The starting design was a 116-residue nanobody set against a bacterial GyrI-like small molecule binding domain protein. All structures and binding effects described here were computed, and none should be taken as an experimental finding.

Target sequence: METIVIKLNPELLENPDLDLRYTVPDRIEELSDKKIMDNGYDYLEGQNNPIGIWMKTESAEQNYQFIIDMLKKEMFLENDLSKSAEIYISKSDCDELENCKKVYPL

Starting design: QLQLVESGGGLVQAGGSMRLSCAASGSISNKLMGWHRQAPGKQRELVAAILGGDTDYDDSVKGRFTISRDNTKNTVYLQMNSLKVEDTAVYYCARITFRGGLKSYWGQGTQVTVSS

Backbone model:
Amino acid sequence: METIVIKLNPELLENPDLDLRYTVPDRIEELSDKKIMDNGYDYLEGQNNPIGIWMKTESAEQNYQFIIDMLKKEMFLENDLSKSAEIYISKSDCDELENCKKVYPL
Amino acid sequence: QLQLVESGGGLVQAGGSMRLSCAASGSISNKLMGWHRQAPGKQRELVAAILGGDTDYDDSVKGRFTISRDNTKNTVYLQMNSLKVEDTAVYYCARITFRGGLKSYWGQGTQVTVSS
Repeated sequence: METIVIKLNPELLENPDLDLRYTVPDRIEELSDKKIMDNGYDYLEGQNNPIGIWMKTESAEQNYQFIIDMLKKEMFLENDLSKSAEIYISKSDCDELENCKKVYPL
Repeated sequence: QLQLVESGGGLVQAGGSMRLSCAASGSISNKLMGWHRQAPGKQRELVAAILGGDTDYDDSVKGRFTISRDNTKNTVYLQMNSLKVEDTAVYYCARITFRGGLKSYWGQGTQVTVSS
């Protein structure tokens, strides 16, 4: 299983809401028909406690664009996440974000 | 993985004070850290937690215990005041994460014994 991480910075959100830790991965899992599955969340380095949402999938390279396209089509708790989210991928666990490939925004 | 070593426990009289330390092998800034305790015959329970500047406490210790940290020393502290016999337990420092579900990574623990 490979990893996709969605980084959210509360300072950049129109409506900072901690429920994004759950609604975002739940929606991705639903729309991808479980090809991209929830793997929990944690806090990241940076001001104001940025959050990482870890997702697991068979191929991160083949699946991260699905997430970008979804973020451009849907609002999440009154947030347009395509404007503020960062997306990283790894062929492994992506335990440290600085060791992962940033794929969005380019 | 982050290594955690607790120290500062011992014997103290009821009403007394004690400060516990937790030395981490790496950065603890922006990590959710906590103190848990386990009394004989009981389950381990969260006592206090810290993330950035935000703290939270179990009701049984609120106003008596203070969690803090020193990011330059990678150390978490638990200041315990007005100790009660009921506070007797092994105290564990923890790194808490929600990756792959709720998980806690523990130190070896330090014994606190409060005598009447």

Residues are numbered sequentially along each chain, without an antibody scheme. The binder's CDR3 loop lay along a target strand, with backbone hydrogen bonds from Phe98 and Arg99 to target Tyr41 and from Gly100 to target Asn39. Target Asp42 took a salt bridge from binder Arg95 and a hydrogen bond from binder Thr97. Arg99 also rested against target Asp42, Trp54 and Asp95, pairing with the charge of Asp95 and hydrogen bonding to the target's Asp93 backbone.

In CDR1, Ser29 hydrogen bonded to target Glu45, while Asn30 engaged the target loop from Leu44 to Gly46. In CDR2, Leu51 sat against target Tyr43 and Asn49.

## Candidate 1: N30G

N30G rendered the binder more potent in predicted binding. Asn30 had hydrogen bonded to the backbone of target Leu44 and Gly46 and leaned on Leu44 and Glu45, whereas glycine only grazed target Tyr43, Leu44 and Glu45. In exchange, binder Leu32 met target Tyr43, and binder Asp54 gained a hydrogen bond to target Asn49. A small, flexible residue may have let the surrounding loops settle better. This became the baseline.

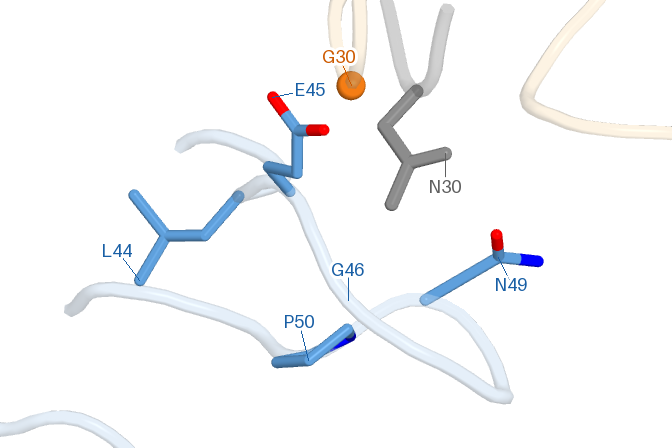
N30G near target Leu44, Glu45, Gly46 and Asn49, with the old side chain in gray, the new residue in orange and the target in blue. Dashes in these pictures mark polar contacts in a single prediction; the text counts only contacts that most of the models share.

## Candidate 2: R99L

Consider R99L, which greatly worsened predicted binding against this baseline. Leucine in this CDR3 position could supply neither arginine's salt bridge to target Asp95 nor its side-chain hydrogen bonding. No reliable pose emerged, however, so the cause remained uncertain. The baseline stood.

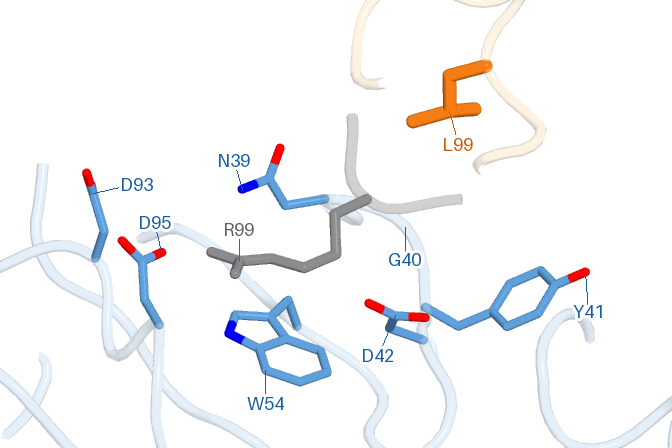
R99L laid onto the earlier design's pose, beside target Asp42, Trp54, Asp93 and Asp95.

## Candidate 3: G30S

G30S was evaluated for its effect on binding, and the computed call was unfavorable. Serine pressed against target Leu44 and Glu45, which glycine had only brushed, and binder Leu32 lost contact with target Tyr43. As with asparagine, closer contact here brought no benefit, suggesting that even a small side chain hindered the fit. Gly30 stayed.

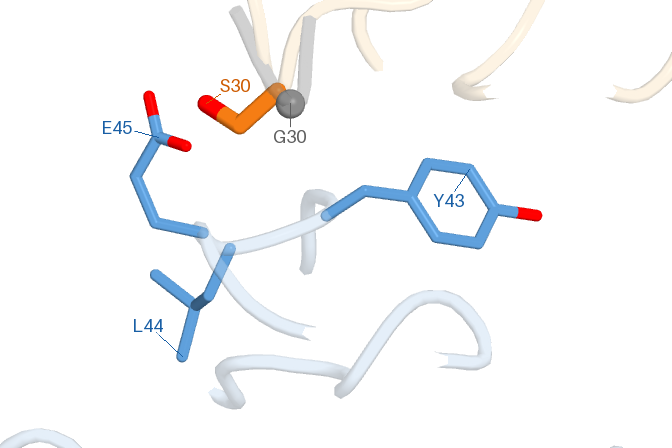
G30S beside target Tyr43, Leu44 and Glu45.

## Candidate 4: S29K+I96K

The S29K+I96K mutant looked like a large step backward in the predictions. Binder Ser29 had hydrogen bonded to target Glu45, while Ile96 in CDR3 had hardly reached target Asp42. Lysines might seem suited to these acidic neighbors, but the candidate could not be placed with confidence, and neither mutation could be blamed alone. Both were dropped.

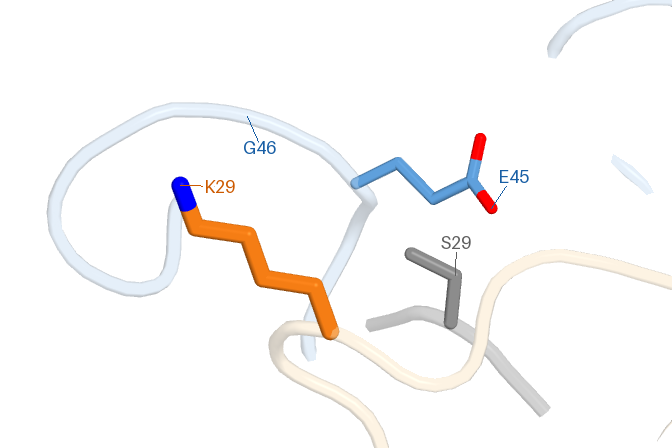
S29K beside target Glu45 and Gly46.

## Candidate 5: R99M

R99M made the binder less potent in modelled binding. Methionine kept the backbone bond to target Tyr41 and lay against target Trp54 and Asp95. It gave up the salt bridge to Asp95, the hydrogen bond to Asp93 and the contact with Asp42, and in this background its nonpolar packing apparently did not compensate. The baseline was unchanged.

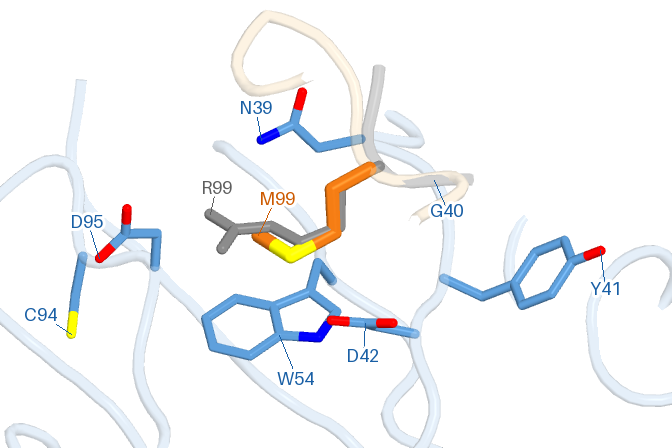
R99M among target Tyr41, Asp42, Trp54 and Asp95.

## Candidate 6: R95Y+R99H

Take R95Y+R99H, which sharply worsened predicted binding. The two CDR3 arginines had formed salt bridges to target Asp42 and Asp95, respectively. Tyrosine and a mostly neutral histidine would replace neither charge, a plausible cost on an acidic surface, although there was no dependable pose to check. The pair was set aside.

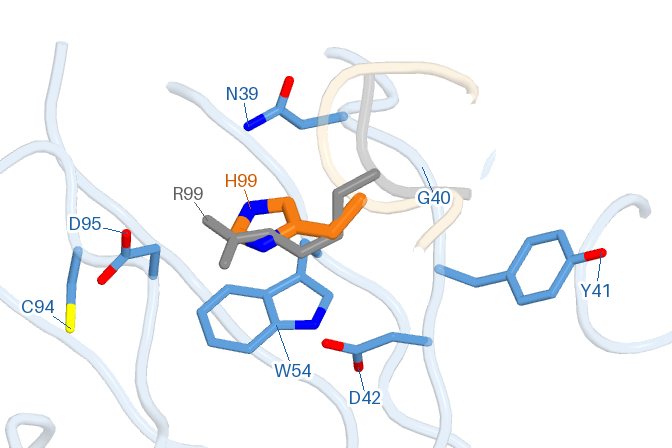
R99H near target Asp42, Trp54 and Asp95.

## Candidate 7: T97V+F98L

For T97V+F98L, the computed verdict on binding was strongly unfavorable. Valine lacked the hydroxyl that binder Thr97 had offered target Asp42, and leucine lacked the aromatic ring that Phe98 had set against target Tyr41. Either loss might have unsettled CDR3 along the strand, but the pose was uncertain and the effects could not be separated. Neither mutation was kept.

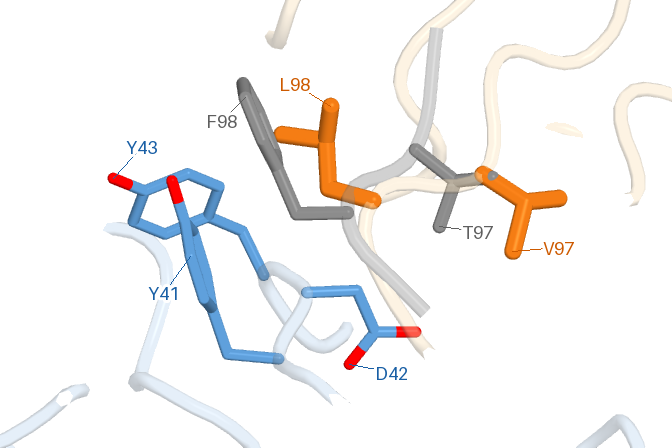
T97V+F98L alongside target Tyr41, Asp42 and Tyr43.

## Candidate 8: I96H+R99H

Honestly, I96H+R99H looked like a major setback for predicted binding. Binder Ile96 had made only glancing contact with target Asp42, whereas Arg99 had reached target Trp54, Asp93 and Asp95. Two histidines altered both the shape and the polarity of CDR3, and no trustworthy pose showed which mattered. The baseline held.

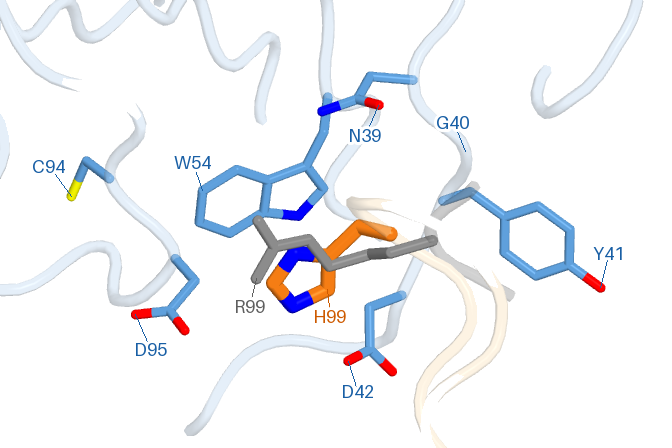
R99H with target Tyr41, Asp42, Trp54 and Asp95.

## Candidate 9: G100Q

G100Q left the binder's predicted potency about the same. Glutamine preserved the CDR3 backbone bond to target Asn39 and added packing there. Binder Leu51 gained contacts with target Leu44 and Glu45, and binder Arg95 gained a salt bridge to target Glu96. Meanwhile, binder Leu32 left target Tyr43, and binder Asp54 and Arg99 lost their hydrogen bonds to target Asn39's neighbors in the site, Asn49 and Asp93. The changes may have cancelled out, and Gly100 stayed.

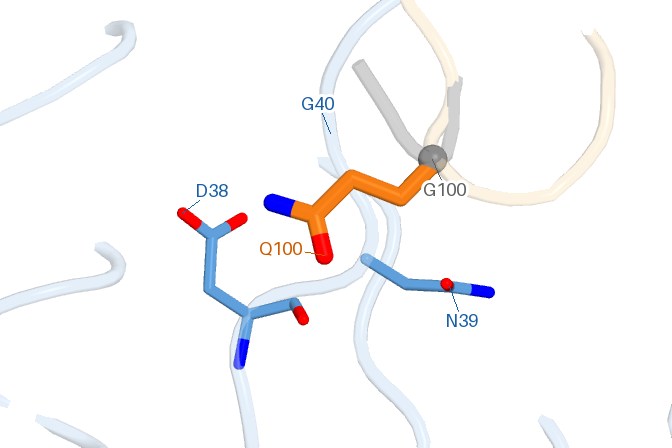
G100Q beside target Asp38, Asn39 and Gly40.

## Candidate 10: G30D+R99T

Consider G30D+R99T, which was predicted to weaken binding severely. Aspartate put a negative charge where glycine had skimmed target Glu45, and threonine removed the positive charge paired with target Asp95. Poorer charge complementarity was one possible explanation, though without a reliable pose it remained a guess. Both mutations were discarded.

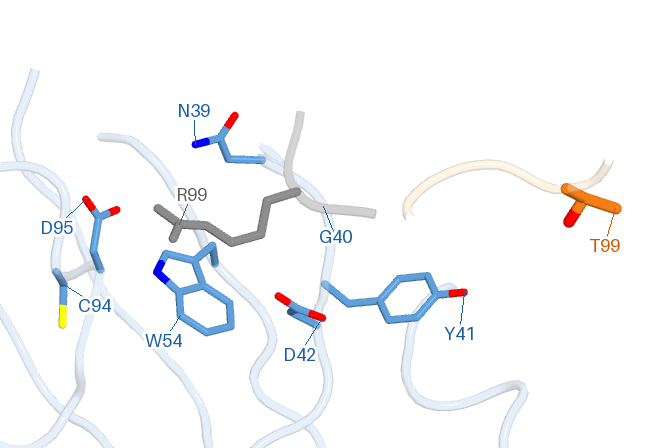
R99T laid onto the earlier design's pose, near target Asp42, Trp54 and Asp95.

## Candidate 11: D56Y+S104V

D56Y+S104V was assessed for binding, and the computed call was favorable. Neither position 56 in CDR2 nor position 104 in CDR3 touched the target steadily, before or after. Binder Arg99 shifted its packing from target Asp42 to target Asp95, and binder Leu32 lost contact with target Tyr43. These contacts did not explain the gain, which may have come indirectly through loop shape. Both mutations joined N30G in the baseline, with no way to credit either alone.

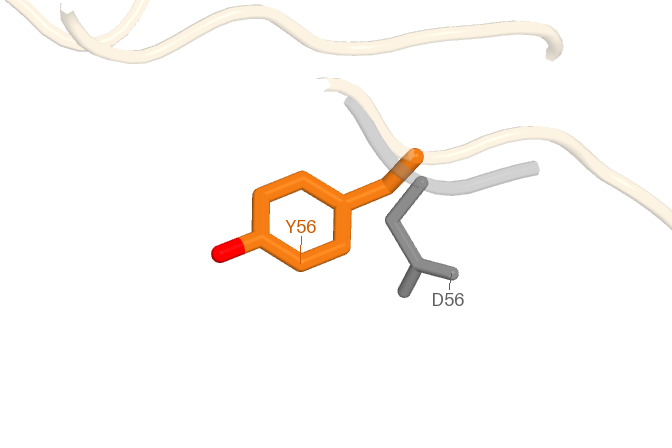
D56Y, with no target residue close enough to be drawn.

## Candidate 12: F98M+R99Y

The F98M+R99Y mutant looked like a step backward in modelled binding. Both backbone bonds to target Tyr41 survived, and Met98 still lay against that residue. Tyr99 kept contact with target Trp54 and Asp95 and hydrogen bonded to target Asp93 and the Cys94 backbone, but the salt bridge was gone. The new bonds apparently did not offset the combined changes in shape and charge. The pair was not retained.

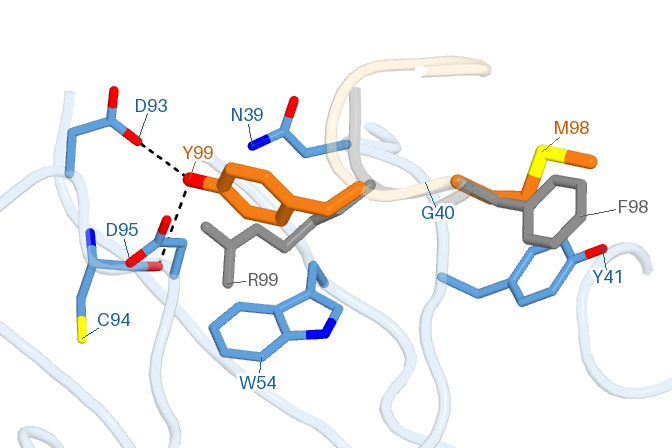
F98M+R99Y among target Tyr41, Trp54, Asp93, Cys94 and Asp95.

## Candidate 13: L51S+F98M

L51S+F98M rendered the binder far less potent in the predictions. In CDR2, serine kept leucine's contact with target Tyr43 but no longer reached target Asn49. Met98 still touched target Tyr41 but lost the backbone bond to it. Loosening two parts of the interface together may have caused the large drop. The baseline remained.

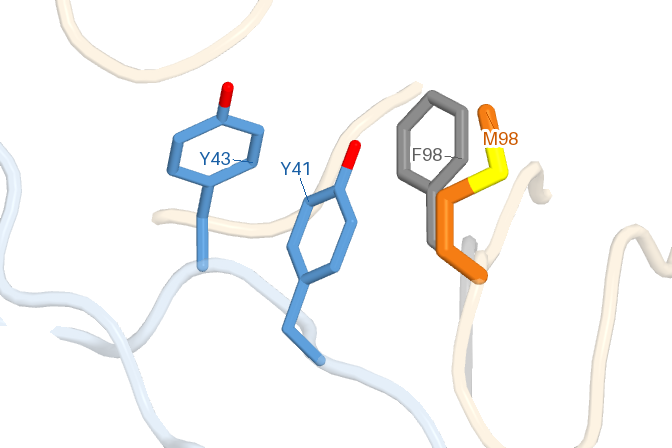
F98M beside target Tyr41 and Tyr43.

## Candidate 14: G30E

Take G30E, which greatly worsened computed binding. Glutamate lay against target Leu44 and Glu45, where glycine had left room, and binder Ser29 lost its contact with Glu45. Crowding would fit the earlier asparagine and serine results, and repulsion from Glu45 probably added to the penalty. Gly30 was kept.

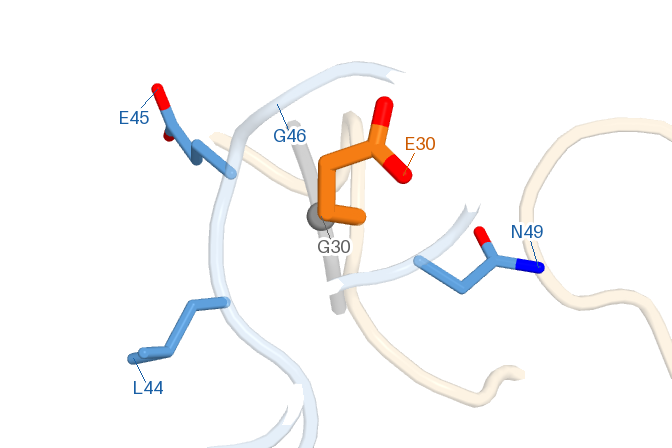
G30E near target Leu44, Glu45, Gly46 and Asn49.

## Candidate 15: S29R

S29R was evaluated, and its predicted effect on binding was neutral. Arginine rested against target Glu45, as serine had in this baseline, without forming a salt bridge. Simply placing an opposite charge nearby appeared to add little, and Ser29 stayed.

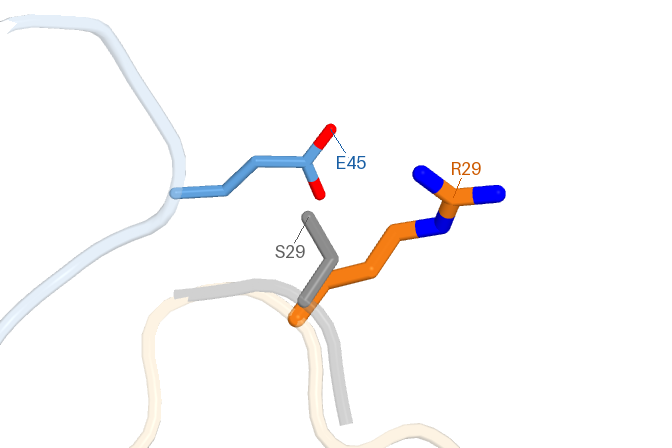
S29R beside target Glu45.

## Candidate 16: I96F

Honestly, I96F looked like a loss for predicted binding. Phenylalanine, like isoleucine, scarcely touched target Asp42, while binder Arg99 moved its packing from target Asp95 back to Asp42. The larger ring may have disturbed CDR3, but the contacts gave no clear explanation. Ile96 was retained.

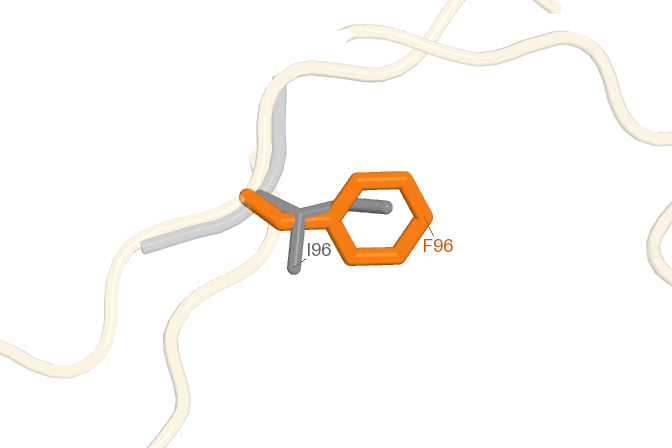
I96F, with no target residue near enough to be shown.

## Candidate 17: R99L

R99L, now on the baseline carrying D56Y+S104V, rendered the binder more potent in predicted binding. Leucine gave up the salt bridge to target Asp95 but kept the backbone bond to target Tyr41 and the packing against target Trp54 and Asp95. A compact nonpolar side chain plausibly suited the tryptophan ring.

The same mutation had fared far worse in candidate 2, so its effect depended on D56Y, S104V or both, for reasons the contacts did not reveal. Leu99 entered the baseline.

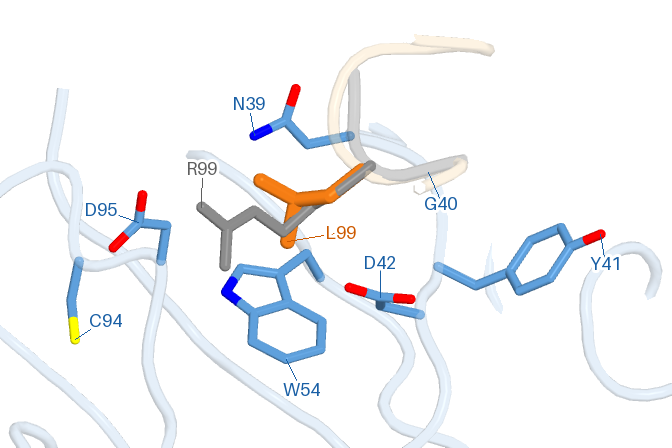
R99L among target Tyr41, Asp42, Trp54 and Asp95.

## Candidate 18: K31N+L99M

Consider K31N+L99M, which was expected to bind much more weakly. Lys31 in CDR1 had formed a salt bridge to target Glu96, which neutral asparagine could not maintain. Methionine replaced the branched leucine beside target Trp54 with a more flexible chain. No convincing pose resulted, and either mutation could have contributed. Neither was carried forward.

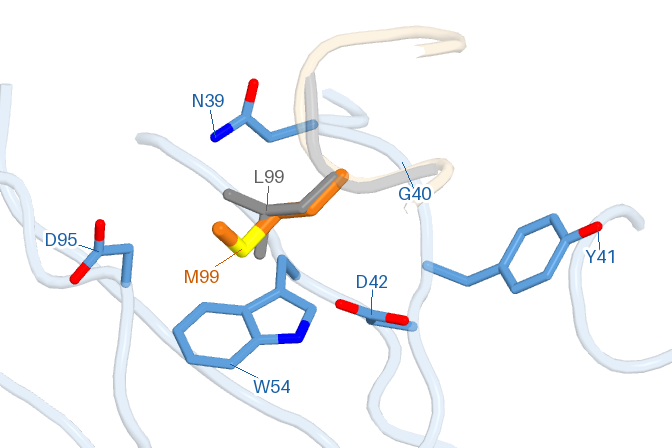
L99M near target Tyr41, Trp54 and Asp95.

## Candidate 19: L99W

For L99W, the computed call on binding was unfavorable. Tryptophan preserved leucine's contacts with target Tyr41, Trp54 and Asp95, spread onto target Asp93 and Cys94, and hydrogen bonded to the Cys94 backbone. The added contacts did not account for the decline, though fitting the bulky ring may have carried a cost. Leu99 stayed.

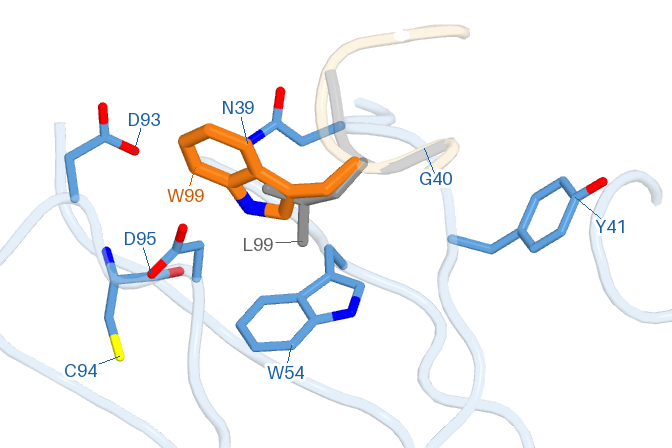
L99W among target Trp54, Asp93, Cys94 and Asp95.

## The final design and the target's preferences

The best design of the series carried N30G+D56Y+R99L+S104V. Its predicted binding was far better than that of the start, and its interface was modelled with confidence.

Final design: QLQLVESGGGLVQAGGSMRLSCAASGSISGKLMGWHRQAPGKQRELVAAILGGDTYYDDSVKGRFTISRDNTKNTVYLQMNSLKVEDTAVYYCARITFLGGLKVYWGQGTQVTVSS

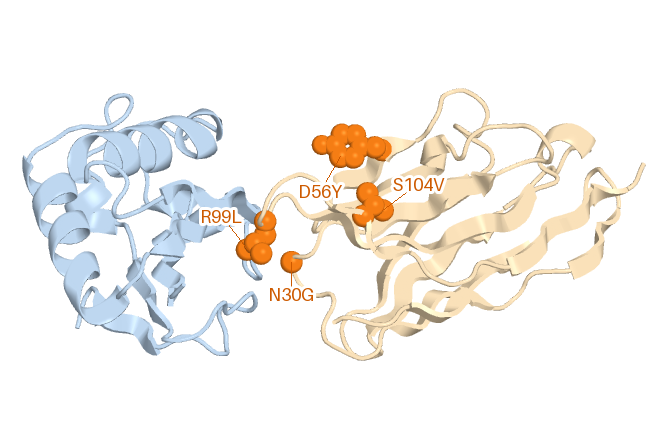
The whole final complex, with the target in pale blue, the binder in pale orange and the side chains that differ from the start as orange spheres.

The predictions favored a CDR3 whose backbone at positions 98 to 100 paired with target Tyr41 and Asn39. The best design supported this with an aromatic Phe98 against target Tyr41, and with a positive Arg95 and the Thr97 hydroxyl at target Asp42. Around that core, binder Lys31 paired with target Glu96, nonpolar Leu51 covered target Tyr43 and Asn49, and binder Asp54 hydrogen bonded to Asn49. These side chains were changed only in pairs, or never in the case of Asp54, so their individual importance remained an inference.

At binder position 30, the predictions favored glycine over asparagine, serine and especially glutamate. At position 99 they favored leucine against target Trp54, but only with Tyr56 and Val104 present; without that pair, arginine did best. Binder positions 29 and 100 tolerated arginine and glutamine, respectively, without gain. The predictions argued against acidic residues at position 30, large rings at positions 96 and 99, and assuming that a mutation would behave alike in different backgrounds.